# Mutating a minibinder against a Secundilactobacillus similis metallopeptidase

The starting design was a 91-residue minibinder modelled against a peptidase metallopeptidase domain-containing protein from Secundilactobacillus similis, possibly just one domain of it. None of these binders was made or assayed; all structures and outcomes were computed.

Target sequence: MNLLKQGLLLLGMLGGLVTEPLSSRAKLVTRTEFARGQLPRMTQWSQFQSADRTTDRAPLAVGPVWTPATQRWQQTTITYRLAPMSAYYRQIWRSAARHWSRVSLINLVETKAKSADITVQTKKQPAHVAPSIVGMTTSRHYSRTKLANLNVLATATATLYRDTTKALRYTRLQRIHVAEHEFGHTLGLQHAPFQQSVMYYVTRDRTITVADIRGIQRAYAN

Starting binder: MIVKVLIPLIPYSETDVDLDKVDKEIDKRAKEILKKYYDEVKQIGIGKFEVFFKEPKTEKELKKIEKEFQKELKKALKEIEKEFGVEISII

Structure prediction before any mutation:
Amino acid sequence: MNLLKQGLLLLGMLGGLVTEPLSSRAKLVTRTEFARGQLPRMTQWSQFQSADRTTDRAPLAVGPVWTPATQRWQQTTITYRLAPMSAYYRQIWRSAARHWSRVSLINLVETKAKSADITVQTKKQPAHVAPSIVGMTTSRHYSRTKLANLNVLATATATLYRDTTKALRYTRLQRIHVAEHEFGHTLGLQHAPFQQSVMYYVTRDRTITVADIRGIQRAYAN
Amino acid sequence: MIVKVLIPLIPYSETDVDLDKVDKEIDKRAKEILKKYYDEVKQIGIGKFEVFFKEPKTEKELKKIEKEFQKELKKALKEIEKEFGVEISII
């Protein structure tokens, strides 16, 4: 009874039952409450890149660790839209969104609305971007609004570079890993300082791990 | 009593398998199994369910239900892997 009554998310369970009581005291501030400001709210930008390789080797994770977060959405049902792209890349982005939704209490919901929280796009790499960069996320957060000591996200855009991943011979699955990494940034996660994470700087062969699930749970608790 | 159930798993394929169909089949099978143990089951998102008990259960009973659910789910996942040609990673 206590395990199910406490609504504890048991990380790493083998397809197991993870329960949280609906009467939980988790009190997320609604997006509407943030939008009630009297003046236009000041925002700040963040930008993150992911690469095919790095010269530094972070250690493998030992013991209970979690992927760090500095930002979060006010809500846990978060909308995303697909910028124009081929069916192949639409499936890649949709798979990444489903993976994050499936492993956490976050629910990433596709919409066509221009007011979506997240925009995902697949583009040719700009000439000024280093040739090993396979993805990029930019986000805006409110300058003076925090929830659980994290900056509250206003909008985010995630990008996968189709020409760069093609030239580097990424498989479809490896492109899904890039999309998972960029979606992780749109949820407020930072790069992991350890290799066992989709949020490691090089994500070609990295997918969502227990460390990433813990990171989301810690950021979105309360 | 209503509780949330989360099933953390990720299906993969290198081929052009319709992973949306795979996800729906996984959740269909999971819901069918949950209905054996709970009075009501409602899906609230991908891999997420609300389950209802009208009568409280002991911790021992809940552990038994969890064990049987995991066993049945593991079997169902192997059938789905075979049917669709996918690999399902449990986290």
């Amino acid at each position: 009874m206590n395990l199910l009554k406490q609504g504890l998310l048991l990380l790493g369970m083998l397809g197991g039952l993870v329960t949280e009581p609906l009467s939980s005291r988790a009190k997320l501030v609604t997006r509407t409450e943030f939008a009630r400001g009297q003046l236009p709210r000041m925002t700040q930008w963040s930008q993150f890149q992911s690469a095919d390789r790095t010269t530094d080797r972070a250690p493998l994770a030992v013991g209970p660790v979690w992927t760090p977060a500095t930002q979060r959405w006010q809500q846990t049902t978060i909308t995303y839209r697909l910028a124009p792209m081929s069916a192949y890349y639409r499936q890649i982005w949709r798979s990444a969104a489903r993976h994050w939704s499936r492993v956490s209490l976050i629910n990433l919901v596709e919409t066509k609305a221009k007011s979506a929280d997240i925009t995902v796009q697949t583009k040719k790499q700009p000439a000024h971007v280093a040739p090993s960069i396979v993805g990029m996320t930019t986000s805006r957060h409110y300058s003076r609004t925090k929830l659980a000591n994290l900056n509250v996200l206003a909008t985010a855009t995630a990008t996968l570079y189709r020409d760069t991943t093609k030239a580097l011979r990424y498989t479809r699955l490896q492109r899904i890993h890039v999309a998972e990494h960029e979606f992780g940034h749109t949820l407020g996660l930072q790069h992991a300082p350890f290799q066992q994470s989709v949020m490691y700087y090089v994500t070609r062969d990295r997918t969502i791990t227990v460390a990433d699930i813990r990171g989301i749970q810690r950021a979105y608790a309360n | 009593m209503i509780v949330k159930v989360l099933i953390p798993l990720i299906p993969y394929s290198e081929t052009d398998v319709d992973l949306d169909k795979v996800d729906k089949e996984i959740d269909k099978r999971a819901k069918e199994i949950l209905k054996k143990y709970y009075d009501e089951v409602k899906q609230i998102g991908i891999g997420k369910f609300e389950v209802f008990f009208k009568e409280p259960k002991t911790e021992k009973e809940l552990k038994k239900i969890e064990k049987e659910f995991q066993k049945e789910l593991k079997k169902a996942l192997k059938e789905i892997e075979k049917e669709f040609g996918v690999e399902i990673s449990i986290i």

The binder laid its N-terminal strands and loops along the target. Its Leu6, Pro8 and Ile10 gathered around target Val103, while its last residue, Ile91, rested against target Val210 and Ile213. Binder Asp16, Asp20, Asp23 and Asp27 formed salt bridges among target Arg98, Arg102 and Arg172, and binder Lys48 hydrogen-bonded to the target backbone. Each trial was compared with the parent sequence, the best design up to that point.

## Trial 1: P11N and Q70L

Binder Pro11 grazed target His99 and Arg102, and Gln70, in the binder's second helix, brushed target Met13, Leu14 and Gly15. Together, P11N and Q70L were predicted to be neutral, and the parent sequence stood. Asn11 hydrogen-bonded to target His99, but the binder moved and its Leu6 and Pro8 left target Val103, so gains and losses may have cancelled.

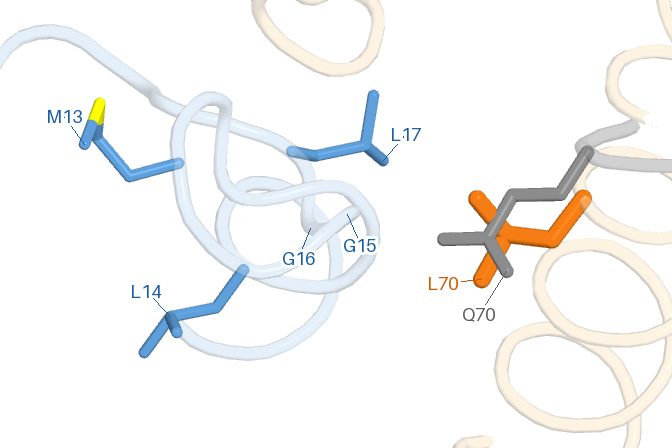
Q70L near target Met13, Leu14 and Gly15, with the old side chain gray, the new one orange and target residues blue. Each close-up shows one of several predicted models, with close polar atoms joined by dashes; only those that persist from model to model count as bonds in the text.

## Trial 2: Q70L

Q70L alone replaced the same lightly engaged glutamine. It was predicted to boost binding and was kept. Leu70 only skimmed target Leu14, but the binder resettled with its Val5 against target Leu11. Leucine may suit this hydrophobic segment better than glutamine, and the comparison suggested that P11N had offset the benefit.

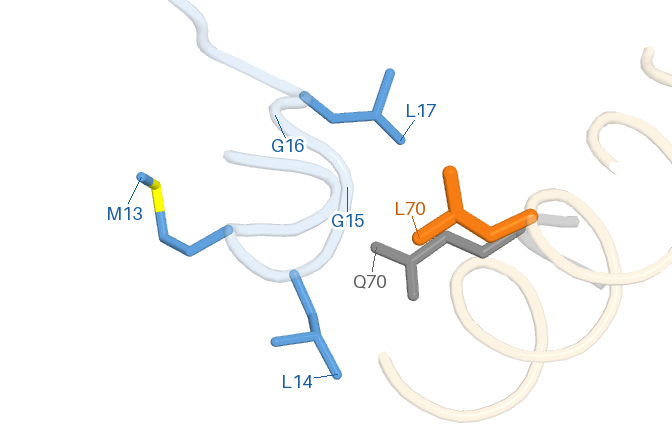
Q70L beside the target stretch from Met13 to Leu17.

## Trial 3: V3L and Y12Q

In the binder's first two strands, Val3 lay against target Leu9 and Tyr12 against target Leu173. With V3L and Y12Q, the design was predicted to bind more tightly and became the parent sequence. Its placement changed, with Gln12 still on Leu173 and Leu3 lacking a lasting partner. These contacts did not explain the gain.

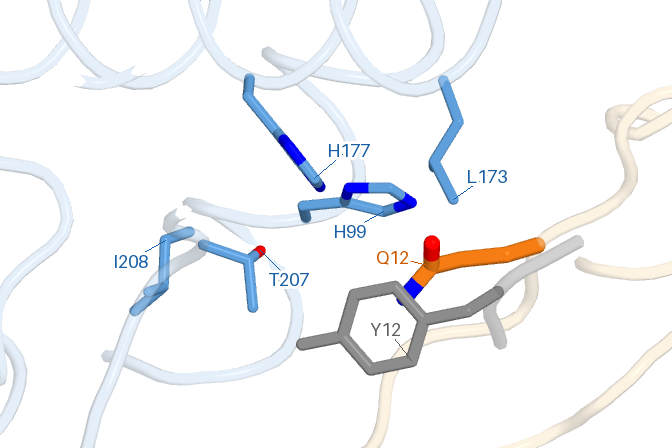
Y12Q among target His99, Leu173, His177 and Thr207.

## Trial 4: P8Y and I90V

P8Y replaced a binder loop proline resting on target Val103, and I90V shortened a strand residue that by now had no stable contact. The pair was predicted to be strongly deleterious and was dropped. The binder docked differently, with Tyr8 reaching target Arg31 and Glu33 and Val90 meeting target Thr30. Losing the rigid proline may have reshaped the loop, though neither mutation was isolated.

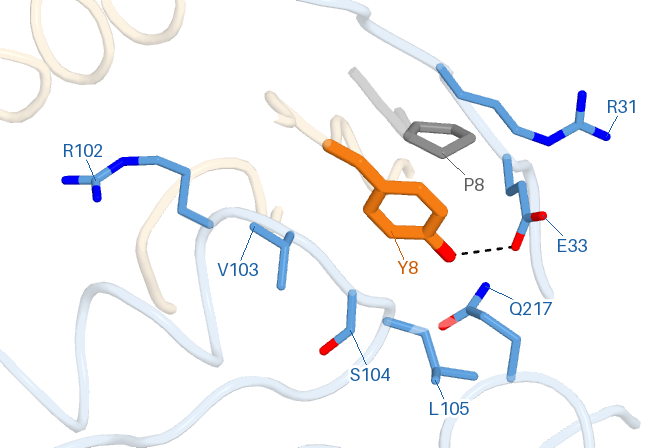
P8Y near target Arg31, Glu33 and Val103, with the old binder superimposed on the new pose.

## Trial 5: L3V and L70Q

L3V and L70Q restored two starting residues in place of binder leucines that had no persistent target contact. The reversion was predicted to diminish binding, so both leucines stayed. Val3 met target Leu10, and Gln70 lightly touched target Gly12, Met13 and Leu14. The result fitted the earlier preference for Leu70, although position 3 could also have contributed.

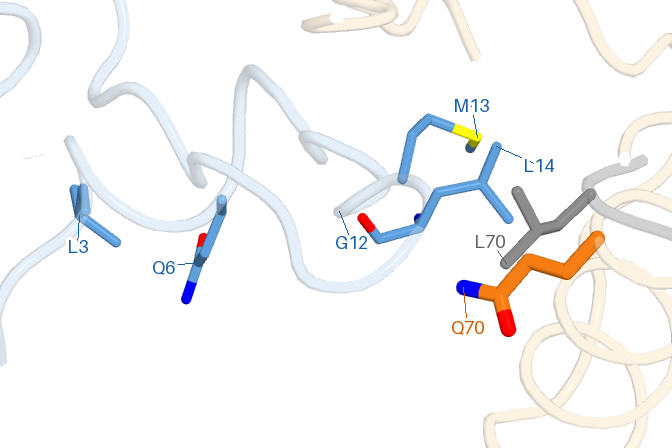
L70Q beside target Gly12, Met13 and Leu14.

## Trial 6: I7V and F53S

Binder Ile7, in a loop, grazed target Arg102, while Phe53, in a strand, had no regular target partner. I7V with F53S was predicted to be beneficial, and both were carried forward. Neither position changed its contacts, but binder Pro8 gained packing against target Ile213. The loop may have settled more snugly, through either mutation.

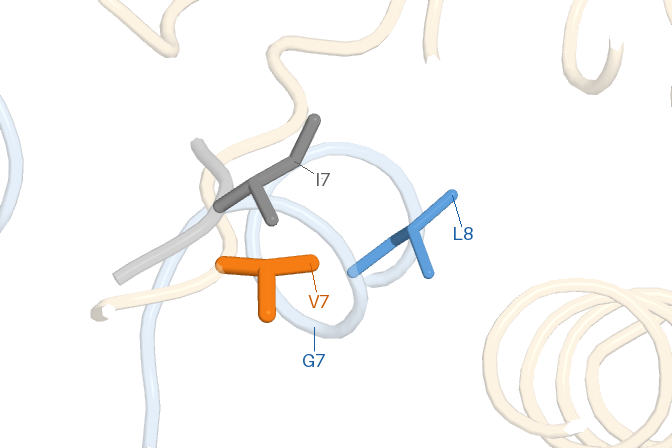
I7V with target Gly7 and Leu8.

## Trial 7: Q12G and Y38L

Binder Gln12 leaned on target Leu173 and hydrogen-bonded to target His177, whereas the binder's loop residue Tyr38 made no consistent contact. Q12G and Y38L were predicted to diminish binding sharply and were discarded. The variant could not be placed reliably on the target. Glycine removes the side chain and tends to destabilize strands, a plausible cause, but Tyr38 may also have supported the fold.

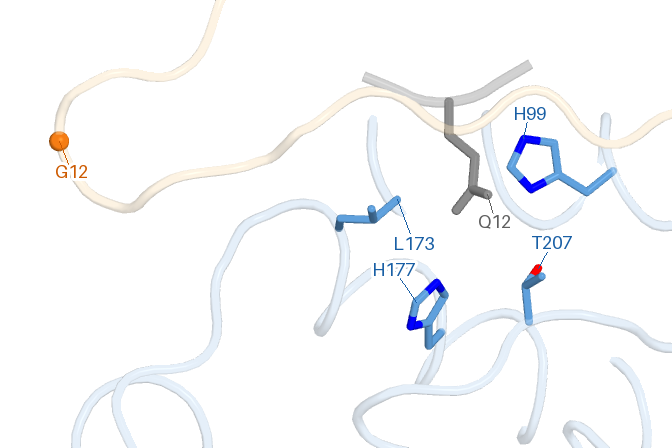
Q12G near target Leu173 and His177, with the variant overlaid on the earlier design's pose.

## Trial 8: I2K and P8D

I2K and P8D put charges at binder Ile2, which had no stable partner, and Pro8, which nestled against target Val103 and Ile213. The variant was predicted to bind far more weakly and was set aside. It adopted another binding mode, with Asp8 salt-bridged to target Arg31. Aspartate probably fitted poorly in the proline's nonpolar site, though a role for Lys2 remained possible.

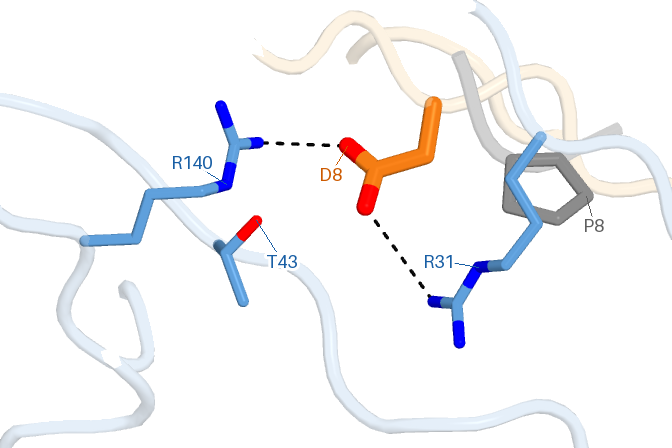
P8D near target Arg31, Thr43 and Arg140, with the old binder superimposed on the new pose.

## Trial 9: V7W and S13K

Two binder loop residues, Val7 and Ser13, made glancing contact with target Arg102 and Arg172, respectively. V7W plus S13K was predicted to be highly deleterious and was not kept. Trp7 still only brushed Arg102, Lys13 found no partner, and binder Pro8 lost target Val103 and Ile213. The bulky tryptophan may have displaced the loop, or Arg172 may have repelled the lysine.

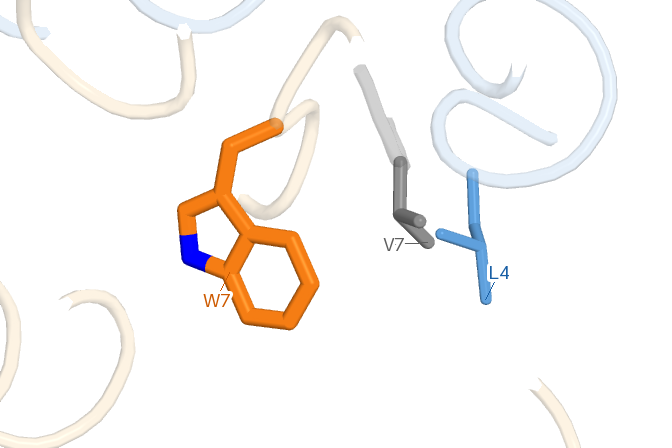
V7W near target Leu4, with the old binder superimposed on the new pose.

## Trial 10: K48L

From its strand, binder Lys48 hydrogen-bonded to target Asn107 and the backbone of target Ser101, Ser104 and Ile106, while lying against Leu105 between them. K48L was predicted to diminish binding, so lysine remained. The binder moved, and Leu48 retained only the Leu105 contact. Lysine's ammonium group can donate hydrogen bonds to carbonyls exposed at a helix end, and losing them likely explained the decline.

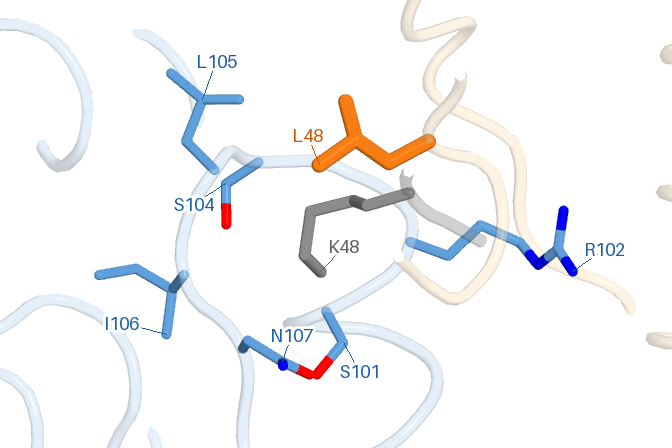
K48L beside target Ser101, Ser104, Leu105, Ile106 and Asn107.

## Trial 11: L19Y and D23Q

In the binder's first helix, Leu19 skimmed target Ser95 and Arg98, and Asp23 formed salt bridges with target Arg98 and Arg102. The L19Y and D23Q variant was predicted to bind much more weakly and was rejected. No dependable bound arrangement emerged. Removing the charge between the arginines was a likely cause, though tyrosine's bulk may have added to it.

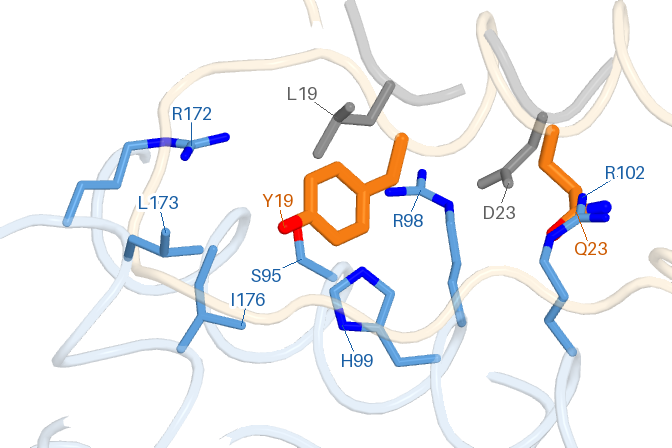
L19Y and D23Q near target Ser95, Arg98 and Arg102, with the variant overlaid on the earlier design's pose.

## Trial 12: L3G and E14R

Binder Leu3 had no lasting contact, while binder Glu14, in a loop, hydrogen-bonded to target Thr171 and lay against target Leu173. L3G with E14R was predicted to be deleterious, and the parent sequence was retained. Neither new residue engaged the target consistently. A positive charge near target Arg172 may have been unfavorable, and glycine may have loosened the first strand.

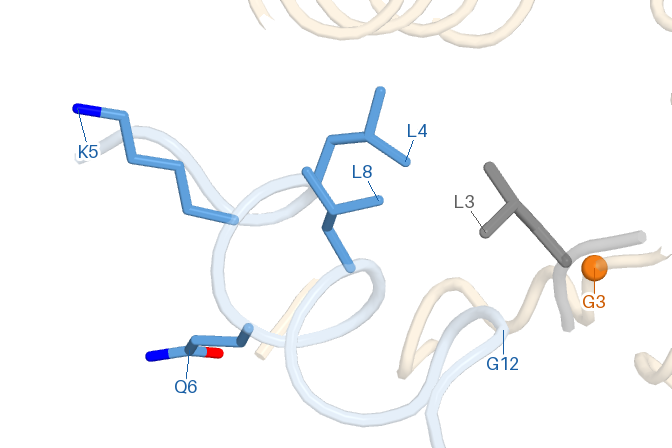
L3G near target Leu4, Lys5, Gln6 and Leu8.

## Trial 13: P8V

P8V changed only the binder proline seated on target Val103 and Ile213. It was predicted to diminish binding greatly and was dropped. Val8 met target Leu8 instead, and binder Leu9 and Gln12 slipped off target Arg102 and Leu173. Since valine is also small and nonpolar, proline's ring shape and backbone constraint probably mattered, consistent with the tyrosine and aspartate variants.

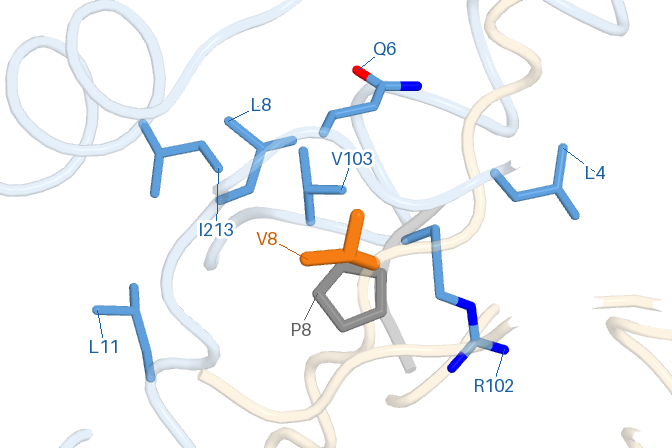
P8V among target Leu8, Arg102, Val103 and Ile213.

## Trial 14: T15E and L19M

Binder Thr15, in a loop, brushed target Arg172, and binder Leu19 lay at the fringe of target Ser95 and Arg98. T15E and L19M were predicted to boost binding and joined the parent sequence. Both new side chains made only light contact, but the binder adjusted so that its Glu14 backbone hydrogen-bonded to Arg172. Extra negative charge near that arginine may have helped, as might methionine's flexibility.

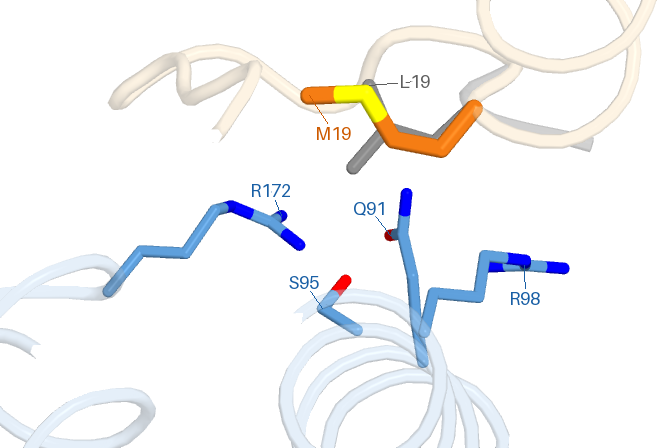
L19M near target Gln91, Ser95, Arg98 and Arg172.

## Trial 15: P11D and D23Q

The backbone of binder Pro11 hydrogen-bonded to target His99, and binder Asp23 still bridged target Arg98 and Arg102. P11D with D23Q was predicted to be severely deleterious and was discarded. The modelled complex was too uncertain to interpret. Both D23Q variants behaved this way, which pointed toward the lost salt bridges, although each carried a second mutation.

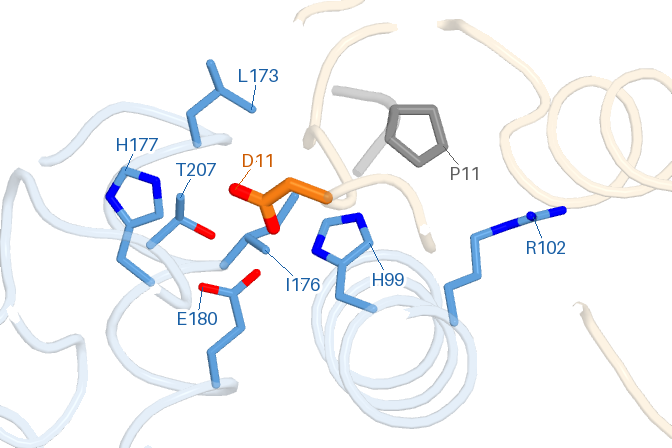
P11D near target His99, Arg102 and Leu173, with the variant overlaid on the earlier design's pose.

## The final design and what the target wants

The best design came from trial 14. It carried V3L, I7V, Y12Q, T15E, L19M, F53S and Q70L, had a confidently modelled interface, and was predicted to bind far more tightly than the start.

Final binder: MILKVLVPLIPQSEEDVDMDKVDKEIDKRAKEILKKYYDEVKQIGIGKFEVFSKEPKTEKELKKIEKEFLKELKKALKEIEKEFGVEISII

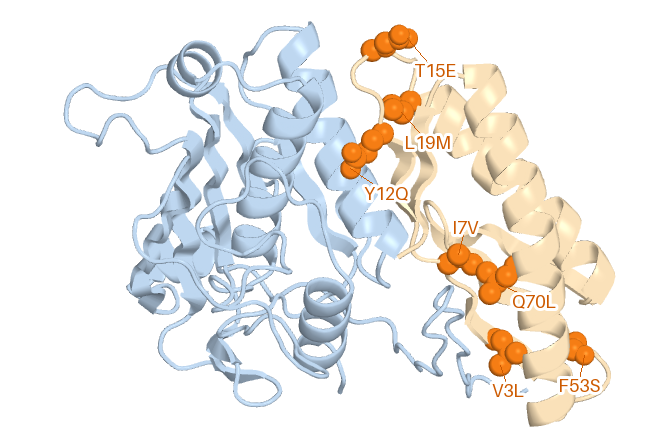
The final complex, with the target pale blue, the binder pale orange and side chains that differ from the start shown as orange spheres.

The predictions favored a nonpolar center, with binder Leu6, Pro8 and Ile10 around target Val103, and Pro8 and Ile91 on target Ile213. At position 8 they preferred proline to every replacement tried. They also favored Lys48 for hydrogen bonding to the target backbone, and leucine over glutamine at position 70 despite its scant contact.

Around that center, the predictions favored acidic binder residues facing target arginines: Asp23 between Arg98 and Arg102, flanked by Asp20 and Asp27, and Glu14, Glu15 and Asp16 near Arg172. That evidence came from contacts and paired mutations, so it was less direct. With the same caution, the predictions argued against neutralizing Asp23, placing positive charge at binder positions 13 or 14, putting glycine in the first two strands, or adding bulk at position 7.